# Reshaping a minibinder against a DUF1820 family protein

The starting design was a helical minibinder of 86 residues, and its target was a DUF1820 family protein from Pseudomonadota.

Target sequence: MSADDAIYRVQFKTEQHYYDLYVRHVFPADMAGFICLEGFLFHEETQVLIDPRVEKLTAEFGDVSTAFVPYHQIIRIDKVERQGESRIQNAPSSGNPKIKPFPPVL

Starting binder sequence: SNPNSFTARLHTEMRQKYVQGDPDELRRQLRRMKRDNPGYFREQARGQLLMLAEFIAEARAEGDAEAVARLEEQRRVVEEVVAEPN

This is the structural model for those sequences.
């Protein structure tokens, strides 16, 4: 069956890192409060160079078939036409709560 | 604050997971999480309570008393596990 090869850009934040990833599938987990990410896309477009950020991501997710992300950590999910550059950054320290489009910390 | 249509569907599906979910299963899962990693549990429980408050407000605005009752039951489960002794 030919499904459109949908690509989703998923941005989520843990206590220590900000993630901006591309995946083929996003859906609710059986466990309430979590979503599943499958089909990680790290190198497909133009990144043939050794990029430390991409290597860190492949080390973390390269052997992962399904990642479970708490829904409250999701900043946004977009269906996109093209894969972009996946990124991992240190979480912002104290400065910019406006980058969280889901419920703010009280 | 303007999620795309996919994000809106995911929000709706997540709310339905709570509305239709088994409170005893949620309790077991949360107790396991609290036992295995109390710090992670505290952060996840806080996040779930914020989401449930939003889902309850939405269901009330829609006049869906059954969804409100089920979501409040799930919130009580999260609160119960938070309150249990370590």
């Amino acid at each position: 069956m030919s499904a459109d090869d949908a690509i989703y850009r998923v941005q989520f934040k843990t206590e220590q890192h900000y993630y901006d990833l591309y995946v083929r599938h996003v859906f609710p987990a059986d466990m309430a409060g979590f979503i599943c990410l499958e089909g990680f896309l790290f190198h497909e477009e133009t990144q043939v160079l050794i990029d430390p950020r991409v290597e860190k991501l492949t080390a973390e997710f390269g052997d992962v078939s399904t990642a479970f992300v708490p829904y409250h950590q999701i900043i946004r999910i977009d269906k996109v036409e093209r894969q972009g550059e996946s990124r991992i950054q240190n979480a912002p320290s104290s400065g910019n709560p406006k980058i969280k489009p889901f419920p703010p910390v009280l | 604050s303007n999620p795309n249509s996919f994000t809106a569907r995911l929000h709706t599906e997540m709310r339905q997971k709570y509305v239709q979910g088994d409170p005893d299963e949620l309790r077991r899962q949360l107790r396991r999480m609290k036992r295995d990693n109390p710090g992670y549990f505290r952060e996840q429980a806080r996040g779930q309570l914020l989401m449930l408050a939003e889902f309850i407000a939405e269901a009330r605005a829609e006049g869906d008393a059954e969804a409100v009752a089920r979501l409040e039951e799930q919130r009580r489960v999260v609160e119960e596990v938070v309150a249990e002794p370590n």

The binder's first helix supplied most of the interface. Its Phe6 and Leu10 lay against target strand residues including Val26, Ile35 and Ile77, while its Met14, Lys17 and Tyr18 reached the target loop around Ala32. The second helix touched target Met31 and Phe34, and the third met target Tyr71 and His72.

All structures and binding outcomes described here were computed, not measured. Each variant was built from, and compared with, the best design so far, called the current lead.

## L10R, Q29E and G47I

Together, L10R, Q29E and G47I were predicted to weaken binding greatly. Binder Leu10 had rested on target Pro28, Ile35 and Tyr71, a nonpolar patch that would plausibly resist arginine's charge. The variant had no reliable pose, however, so no single swap could be blamed.

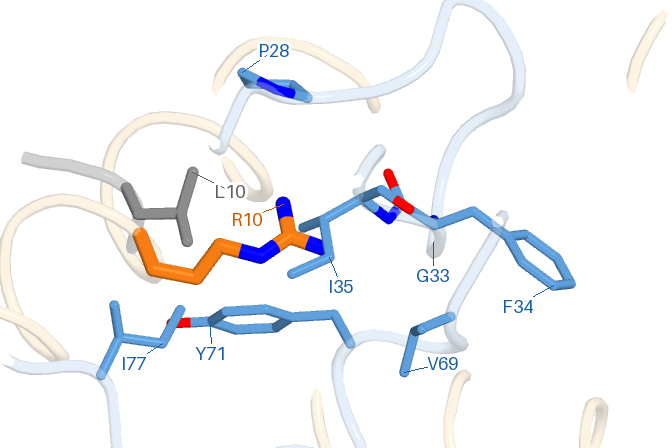
L10R laid onto the earlier pose near target Pro28, Ile35 and Tyr71, with the old side chain gray, the new one orange and target residues blue. Dashes in these pictures mark polar contacts in a single prediction; some don't hold up in repeat predictions, and the text doesn't count them.

## S1W, K17Y and E43H

Predicted affinity also fell steeply with S1W, K17Y and E43H. In the starting binder, Ser1 had no lasting contact, Lys17 lay against target Pro28 and Ala32, and Glu43 sat near the like-charged target Glu15. The variant could not be placed with confidence, leaving the cause unknown.

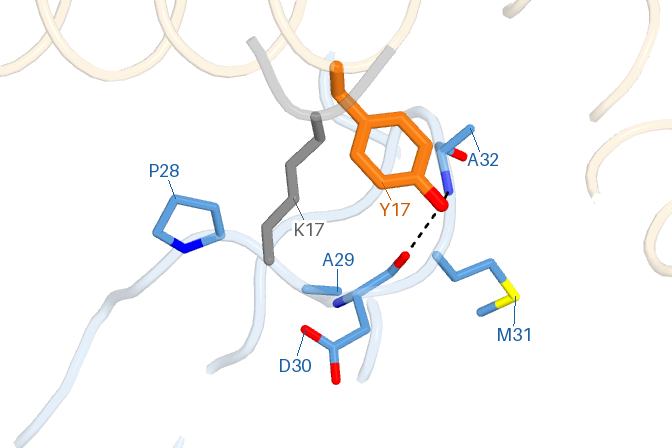
K17Y beside target Pro28 through Ala32.

## F6P, L10I and Y18F

The combination of F6P, L10I and Y18F was predicted to boost binding. Binder Pro6 kept phenylalanine's contacts with target Tyr8 and Ile77, trading Val26 for Asp78 and Lys79. Binder Ile10 held on to target Ile35 and Tyr71 and exchanged Pro28 for Val26 and Ile77, while binder Phe18 stayed on target Ala32 and Gly33.

Proline is often tolerated in a helix's first turn, and its compact ring may have let the branched isoleucine settle against the strands. This variant became the current lead.

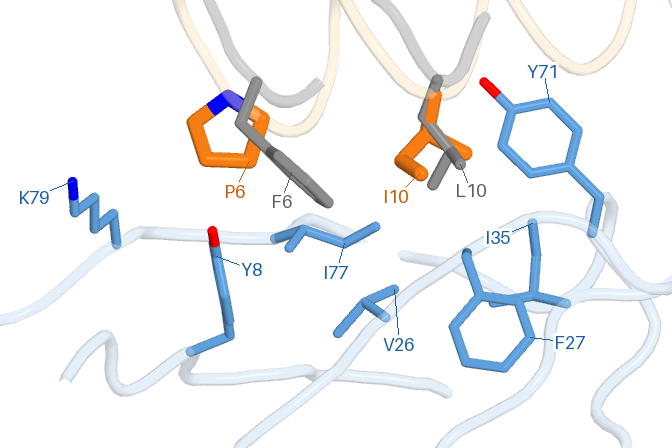
L10I and F6P among target Tyr8, Val26, Ile35, Tyr71, Ile77 and Lys79.

## E13M and Q44L

With E13M and Q44L, predicted affinity decreased. Binder Met13 touched target Pro28 as glutamate had. Binder Gln44 had contacted target Pro70 and hydrogen-bonded to His72, whereas leucine, which cannot make that bond, lay against target Met31 and Phe34. Binder Met33 lost those same two partners, suggesting that the new contacts merely displaced old ones.

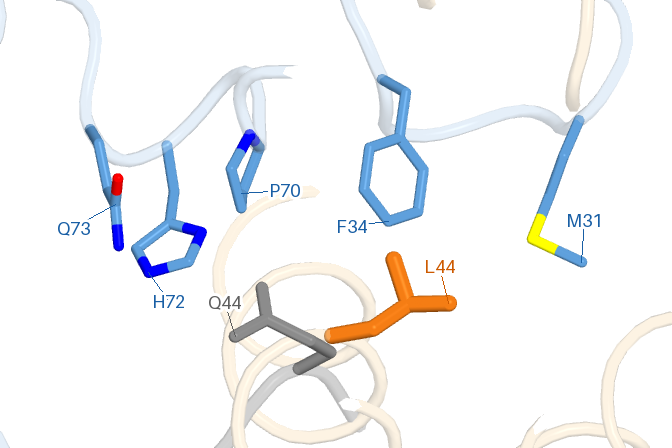
Q44L with target Met31, Phe34, Pro70 and His72.

## E13Q and L26F

The variant carrying E13Q and L26F was predicted to bind better. Binder Gln13 remained on target Pro28 without glutamate's charge. In the second helix, Phe26 reached target Ala32, where leucine had made no steady contact, and binder Leu30 gained target Met31. Fuller coverage of this loop may have contributed, and both swaps were carried forward.

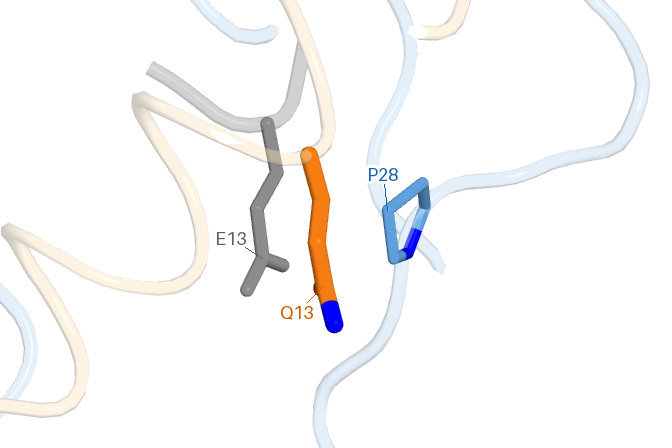
E13Q next to target Pro28.

## M51D and E72Q

Adding M51D and E72Q increased predicted affinity again, giving a new current lead. In the third helix, Met51 had touched target Tyr71, and aspartate touched His72 as well. A carboxylate could suit these polar rings, although no hydrogen bond appeared. Binder position 72 stayed off the interface, and binder Phe26 loosened from target Ala32, so the contacts explained the gain only in part.

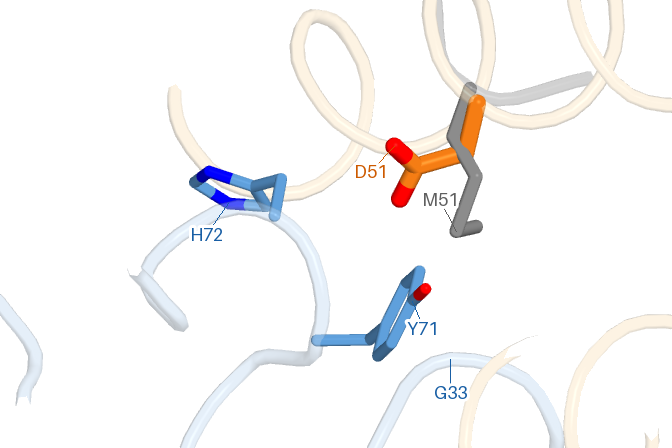
M51D near target Tyr71 and His72.

## K17Y and L30I

K17Y paired with L30I was expected to hurt. Binder Lys17 had hydrogen-bonded to the backbone of target Ala29; tyrosine bonded to that of Asp30 instead and still touched Ala32. Binder Ile30 lost leucine's contact with target Met31, as did binder Met33. Either the shifted bond or the poorer cover of Met31 could have been responsible.

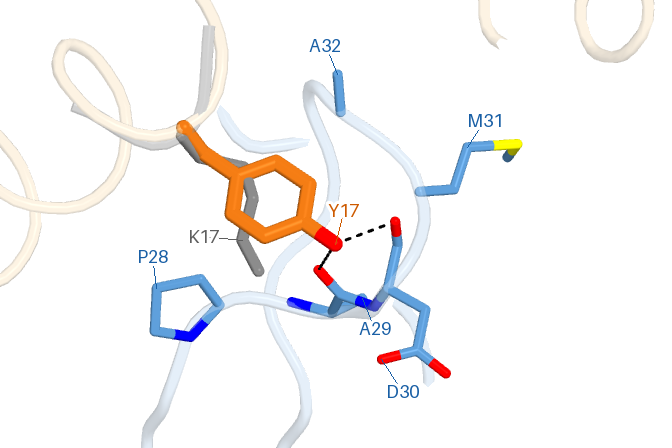
K17Y alongside target Ala29, Asp30 and Ala32.

## M14A and Q74N

M14A and Q74N left predicted affinity about the same, so the current lead stood. Binder Met14 had spanned target Pro28, Ala32 through Ile35, and Tyr71, yet alanine kept only Tyr71. Binder position 74 stayed clear of the target. New contacts from binder Ile10 to target Phe27 and binder Phe26 to target Ala32 may have compensated.

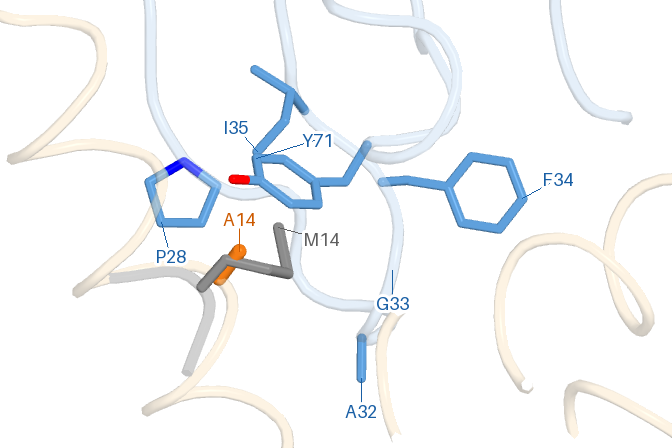
M14A facing target Pro28, Phe34, Ile35 and Tyr71.

## N37D and E43S

Binding was predicted to change little with N37D and E43S. Binder position 37, in a loop, had no steady partner before or after. Binder Ser43 only grazed target His72 and removed the negative charge near target Glu15, so that apparent repulsion probably cost little.

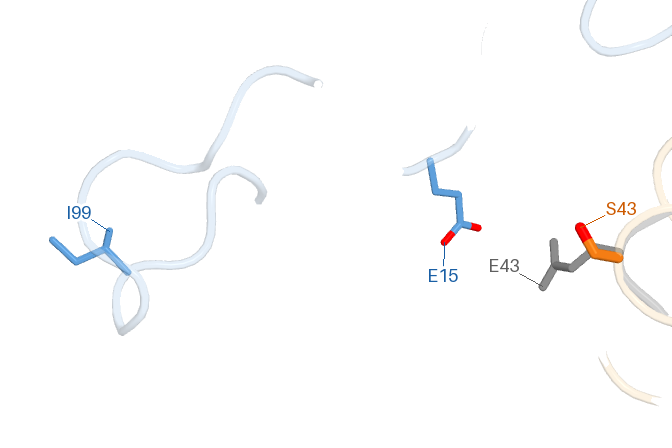
E43S near target Glu15 and Ile99.

## I10M and Y40D

The I10M and Y40D variant was predicted to bind about as well as the current lead. Binder Met10 kept isoleucine's partners and added target Phe27 and Pro28, while binder Asp40 gave up tyrosine's contact with target Phe34. The patch around binder position 10 apparently had room for a longer nonpolar chain.

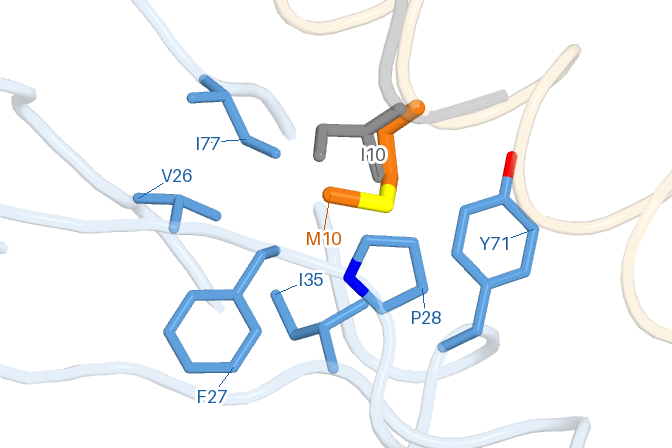
I10M among target Val26, Phe27, Pro28, Ile35, Tyr71 and Ile77.

## R9Q, L30N and R32K

R9Q, L30N and R32K were expected neither to help nor to hurt. Binder Arg9 had only brushed target Tyr8 and Val26, and glutamine drew away. Binder Lys32 skimmed target Val105 as arginine had. Binder Asn30 retained little of leucine's contact with target Met31, suggesting that this contact alone was dispensable.

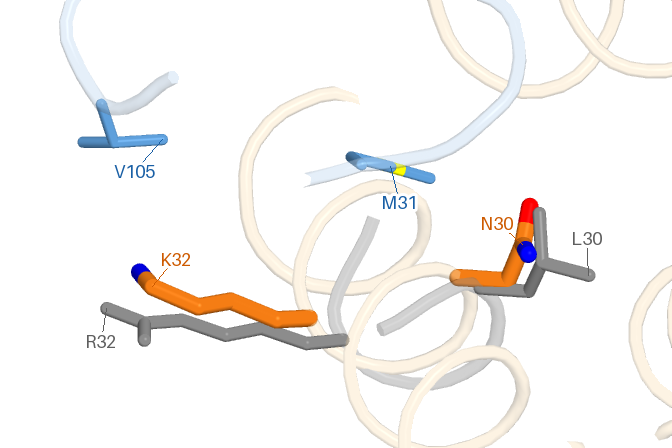
L30N and R32K with target Met31 and Val105.

## R9L, F26V and G47V

R9L, F26V and G47V were predicted to diminish binding sharply. Binder positions 9 and 26 lost their faint contacts, while Val47 pressed on target His72, which glycine had scarcely reached. Binder Asp51 lost His72, and binder Lys17 lost its bond to target Ala29. A branched side chain at position 47 may have wedged the surfaces apart, which would also fit the earlier variant containing G47I.

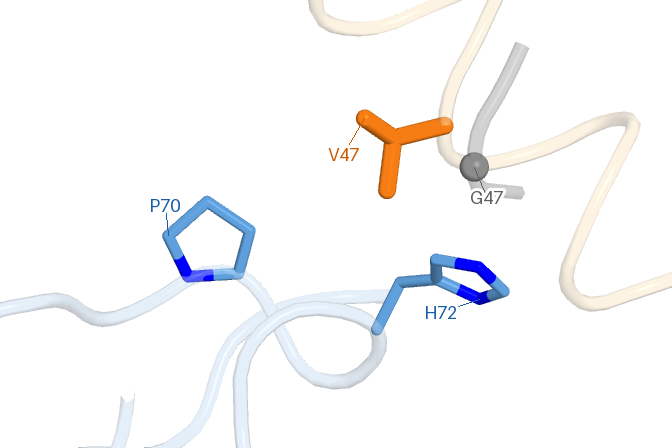
G47V beside target Pro70 and His72.

## P6K, M14L and Q29M

A large decrease in predicted affinity followed P6K, M14L and Q29M. Binder Lys6 merely brushed target Tyr8, abandoning proline's contacts with Ile77, Asp78 and Lys79. Binder Leu14 lost target Pro28, Ala32 and Phe34, while binder Met29 stayed on target Met31. Binder Lys17 traded its backbone bond for a salt bridge with target Asp30. Since alanine had been tolerated at position 14, lost packing at position 6 seemed the likelier cause, though leucine's shape could also have mattered.

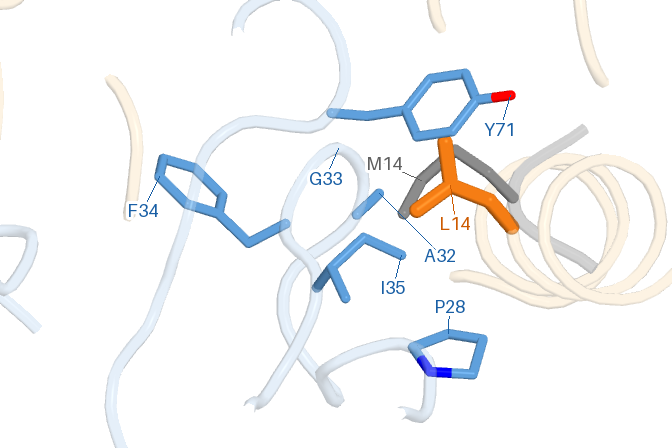
M14L opposite target Pro28, Gly33, Phe34, Ile35 and Tyr71.

## P6R and F55Y

With P6R and F55Y, the design was predicted to bind far worse. Binder Arg6 made only glancing contact with target Ile77 and Lys79, and binder Tyr55 remained as marginal to target Tyr71 as phenylalanine had been. The pose shifted, and binder Ile10 lost Tyr71. Like lysine, arginine probably fitted proline's site poorly and brought positive charge close to target Lys79.

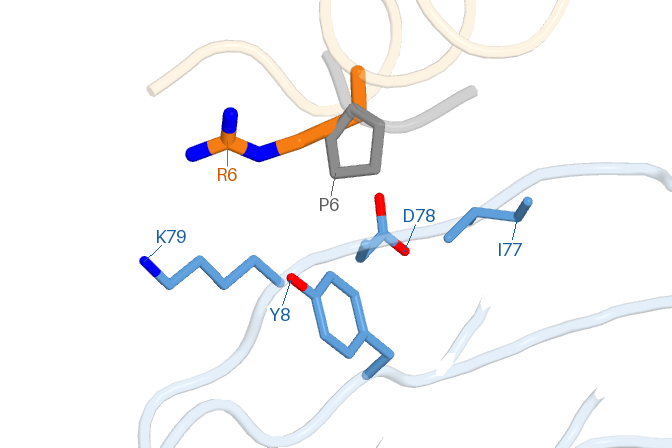
P6R near target Tyr8, Ile77, Asp78 and Lys79.

## T7S and Q44M

Predicted affinity held steady with T7S and Q44M. Binder Ser7 preserved threonine's hydrogen bond to the backbone of target Ile77, as its hydroxyl would allow. In the current lead, binder Gln44 rested on target Phe34 rather than bonding to His72, and methionine kept that contact while adding Pro70.

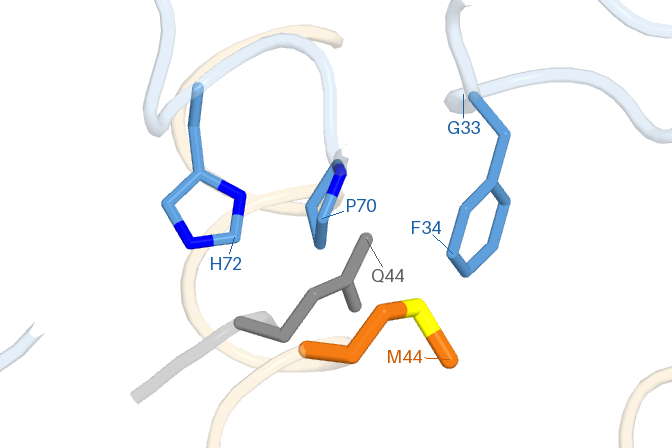
Q44M with target Phe34, Pro70 and His72.

## I10V and Y40R

Combining I10V and Y40R made little predicted difference to binding. The shorter binder Val10 lost target Val26 but retained Ile35, Tyr71 and Ile77, perhaps the heart of this patch. Binder Arg40, like aspartate before it, let go of target Phe34.

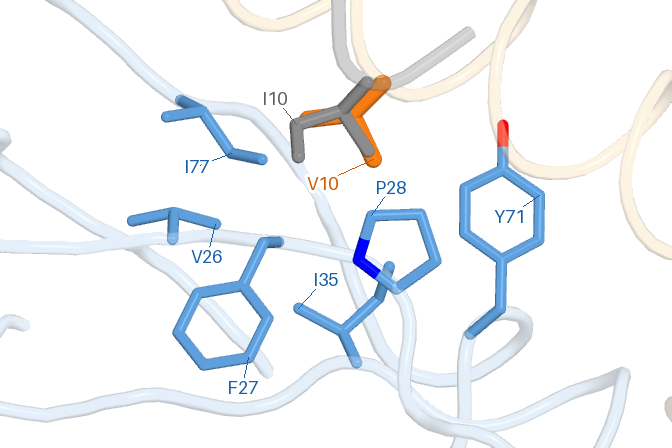
I10V among target Val26, Ile35, Tyr71 and Ile77.

## Y40A and G47A

Y40A and G47A were predicted to leave binding essentially unchanged. Binder Ala40 also gave up target Phe34, again suggesting that tyrosine was optional. Binder Ala47 touched target His72 without dislodging other contacts, so a methyl group seemed to fit where valine had not.

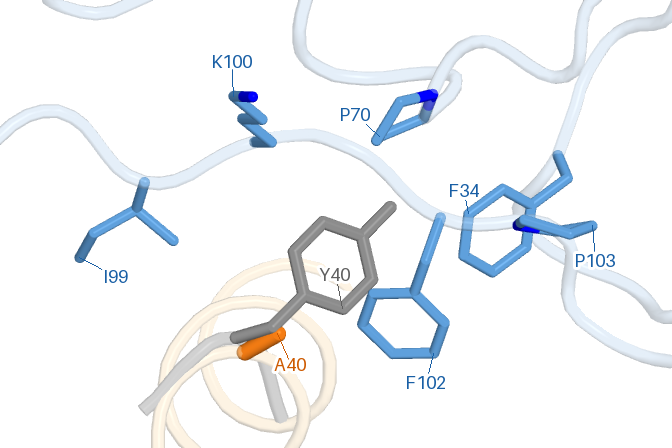
Y40A near target Phe34, Pro70 and Lys100.

## F18W, G21A and Q44V

The variant with F18W, G21A and Q44V was predicted to bind much like the current lead. Binder Trp18 covered target Ala32 and Gly33 as phenylalanine had, Ala21 added a light touch on Ala32, and Val44 stayed on target Phe34. Binder Asp51 gained a bond to the backbone of target His72, perhaps offsetting contacts lost by binder Lys17 and Tyr40.

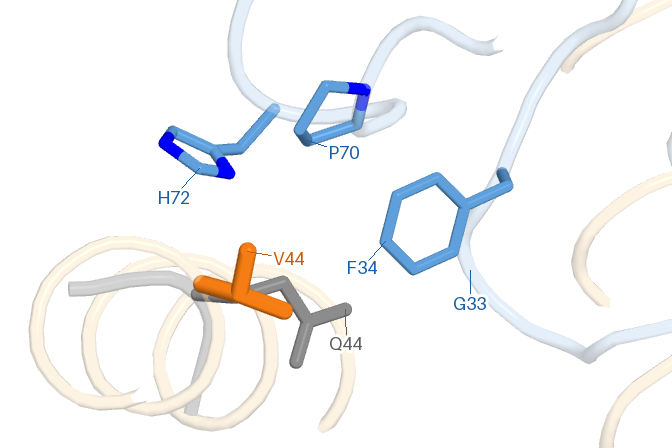
Q44V with target Gly33, Phe34, Pro70 and His72.

## What the predictions favor

The best design carried F6P, L10I, E13Q, Y18F, L26F, M51D and E72Q. It had a confidently modelled interface and was predicted to bind far better than the start.

Final binder sequence: SNPNSPTARIHTQMRQKFVQGDPDEFRRQLRRMKRDNPGYFREQARGQLLDLAEFIAEARAEGDAEAVARLQEQRRVVEEVVAEPN

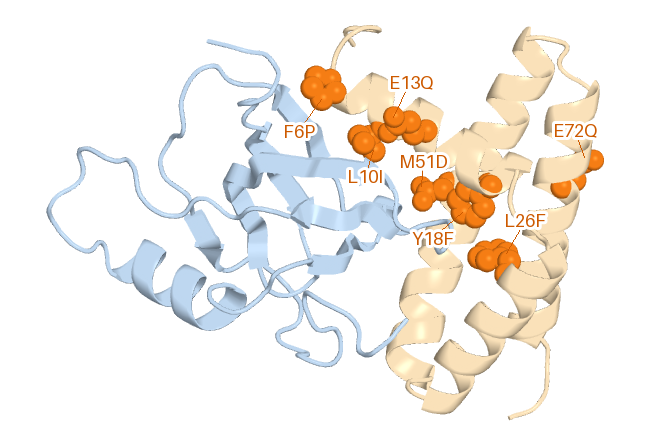
The final complex, with the target pale blue, the binder pale orange and side chains that differ from the start shown as orange spheres.

The predictions favored a first helix seated closely on the target's strands. That meant a compact proline at binder position 6 against target Tyr8 and Ile77, a hydroxyl at 7 for the Ile77 backbone, and a nonpolar chain at 10 against target Ile35 and Tyr71, whether isoleucine, valine or methionine. Along the target's loop, they favored lysine at binder position 17 and an aromatic ring at 18 over target Ala32 and Gly33. Binder Met14 touched much of this surface but could shrink to alanine.

Near target Tyr71 and His72, the preferred arrangement was aspartate at binder position 51 with glycine or alanine at 47. Binder positions 40 and 43 appeared permissive. Because swaps always came in groups, each preference remained an inference. With that caution, the predictions argued against long positive side chains at binder positions 6 and 10, tyrosine at 17, and branched side chains at 47.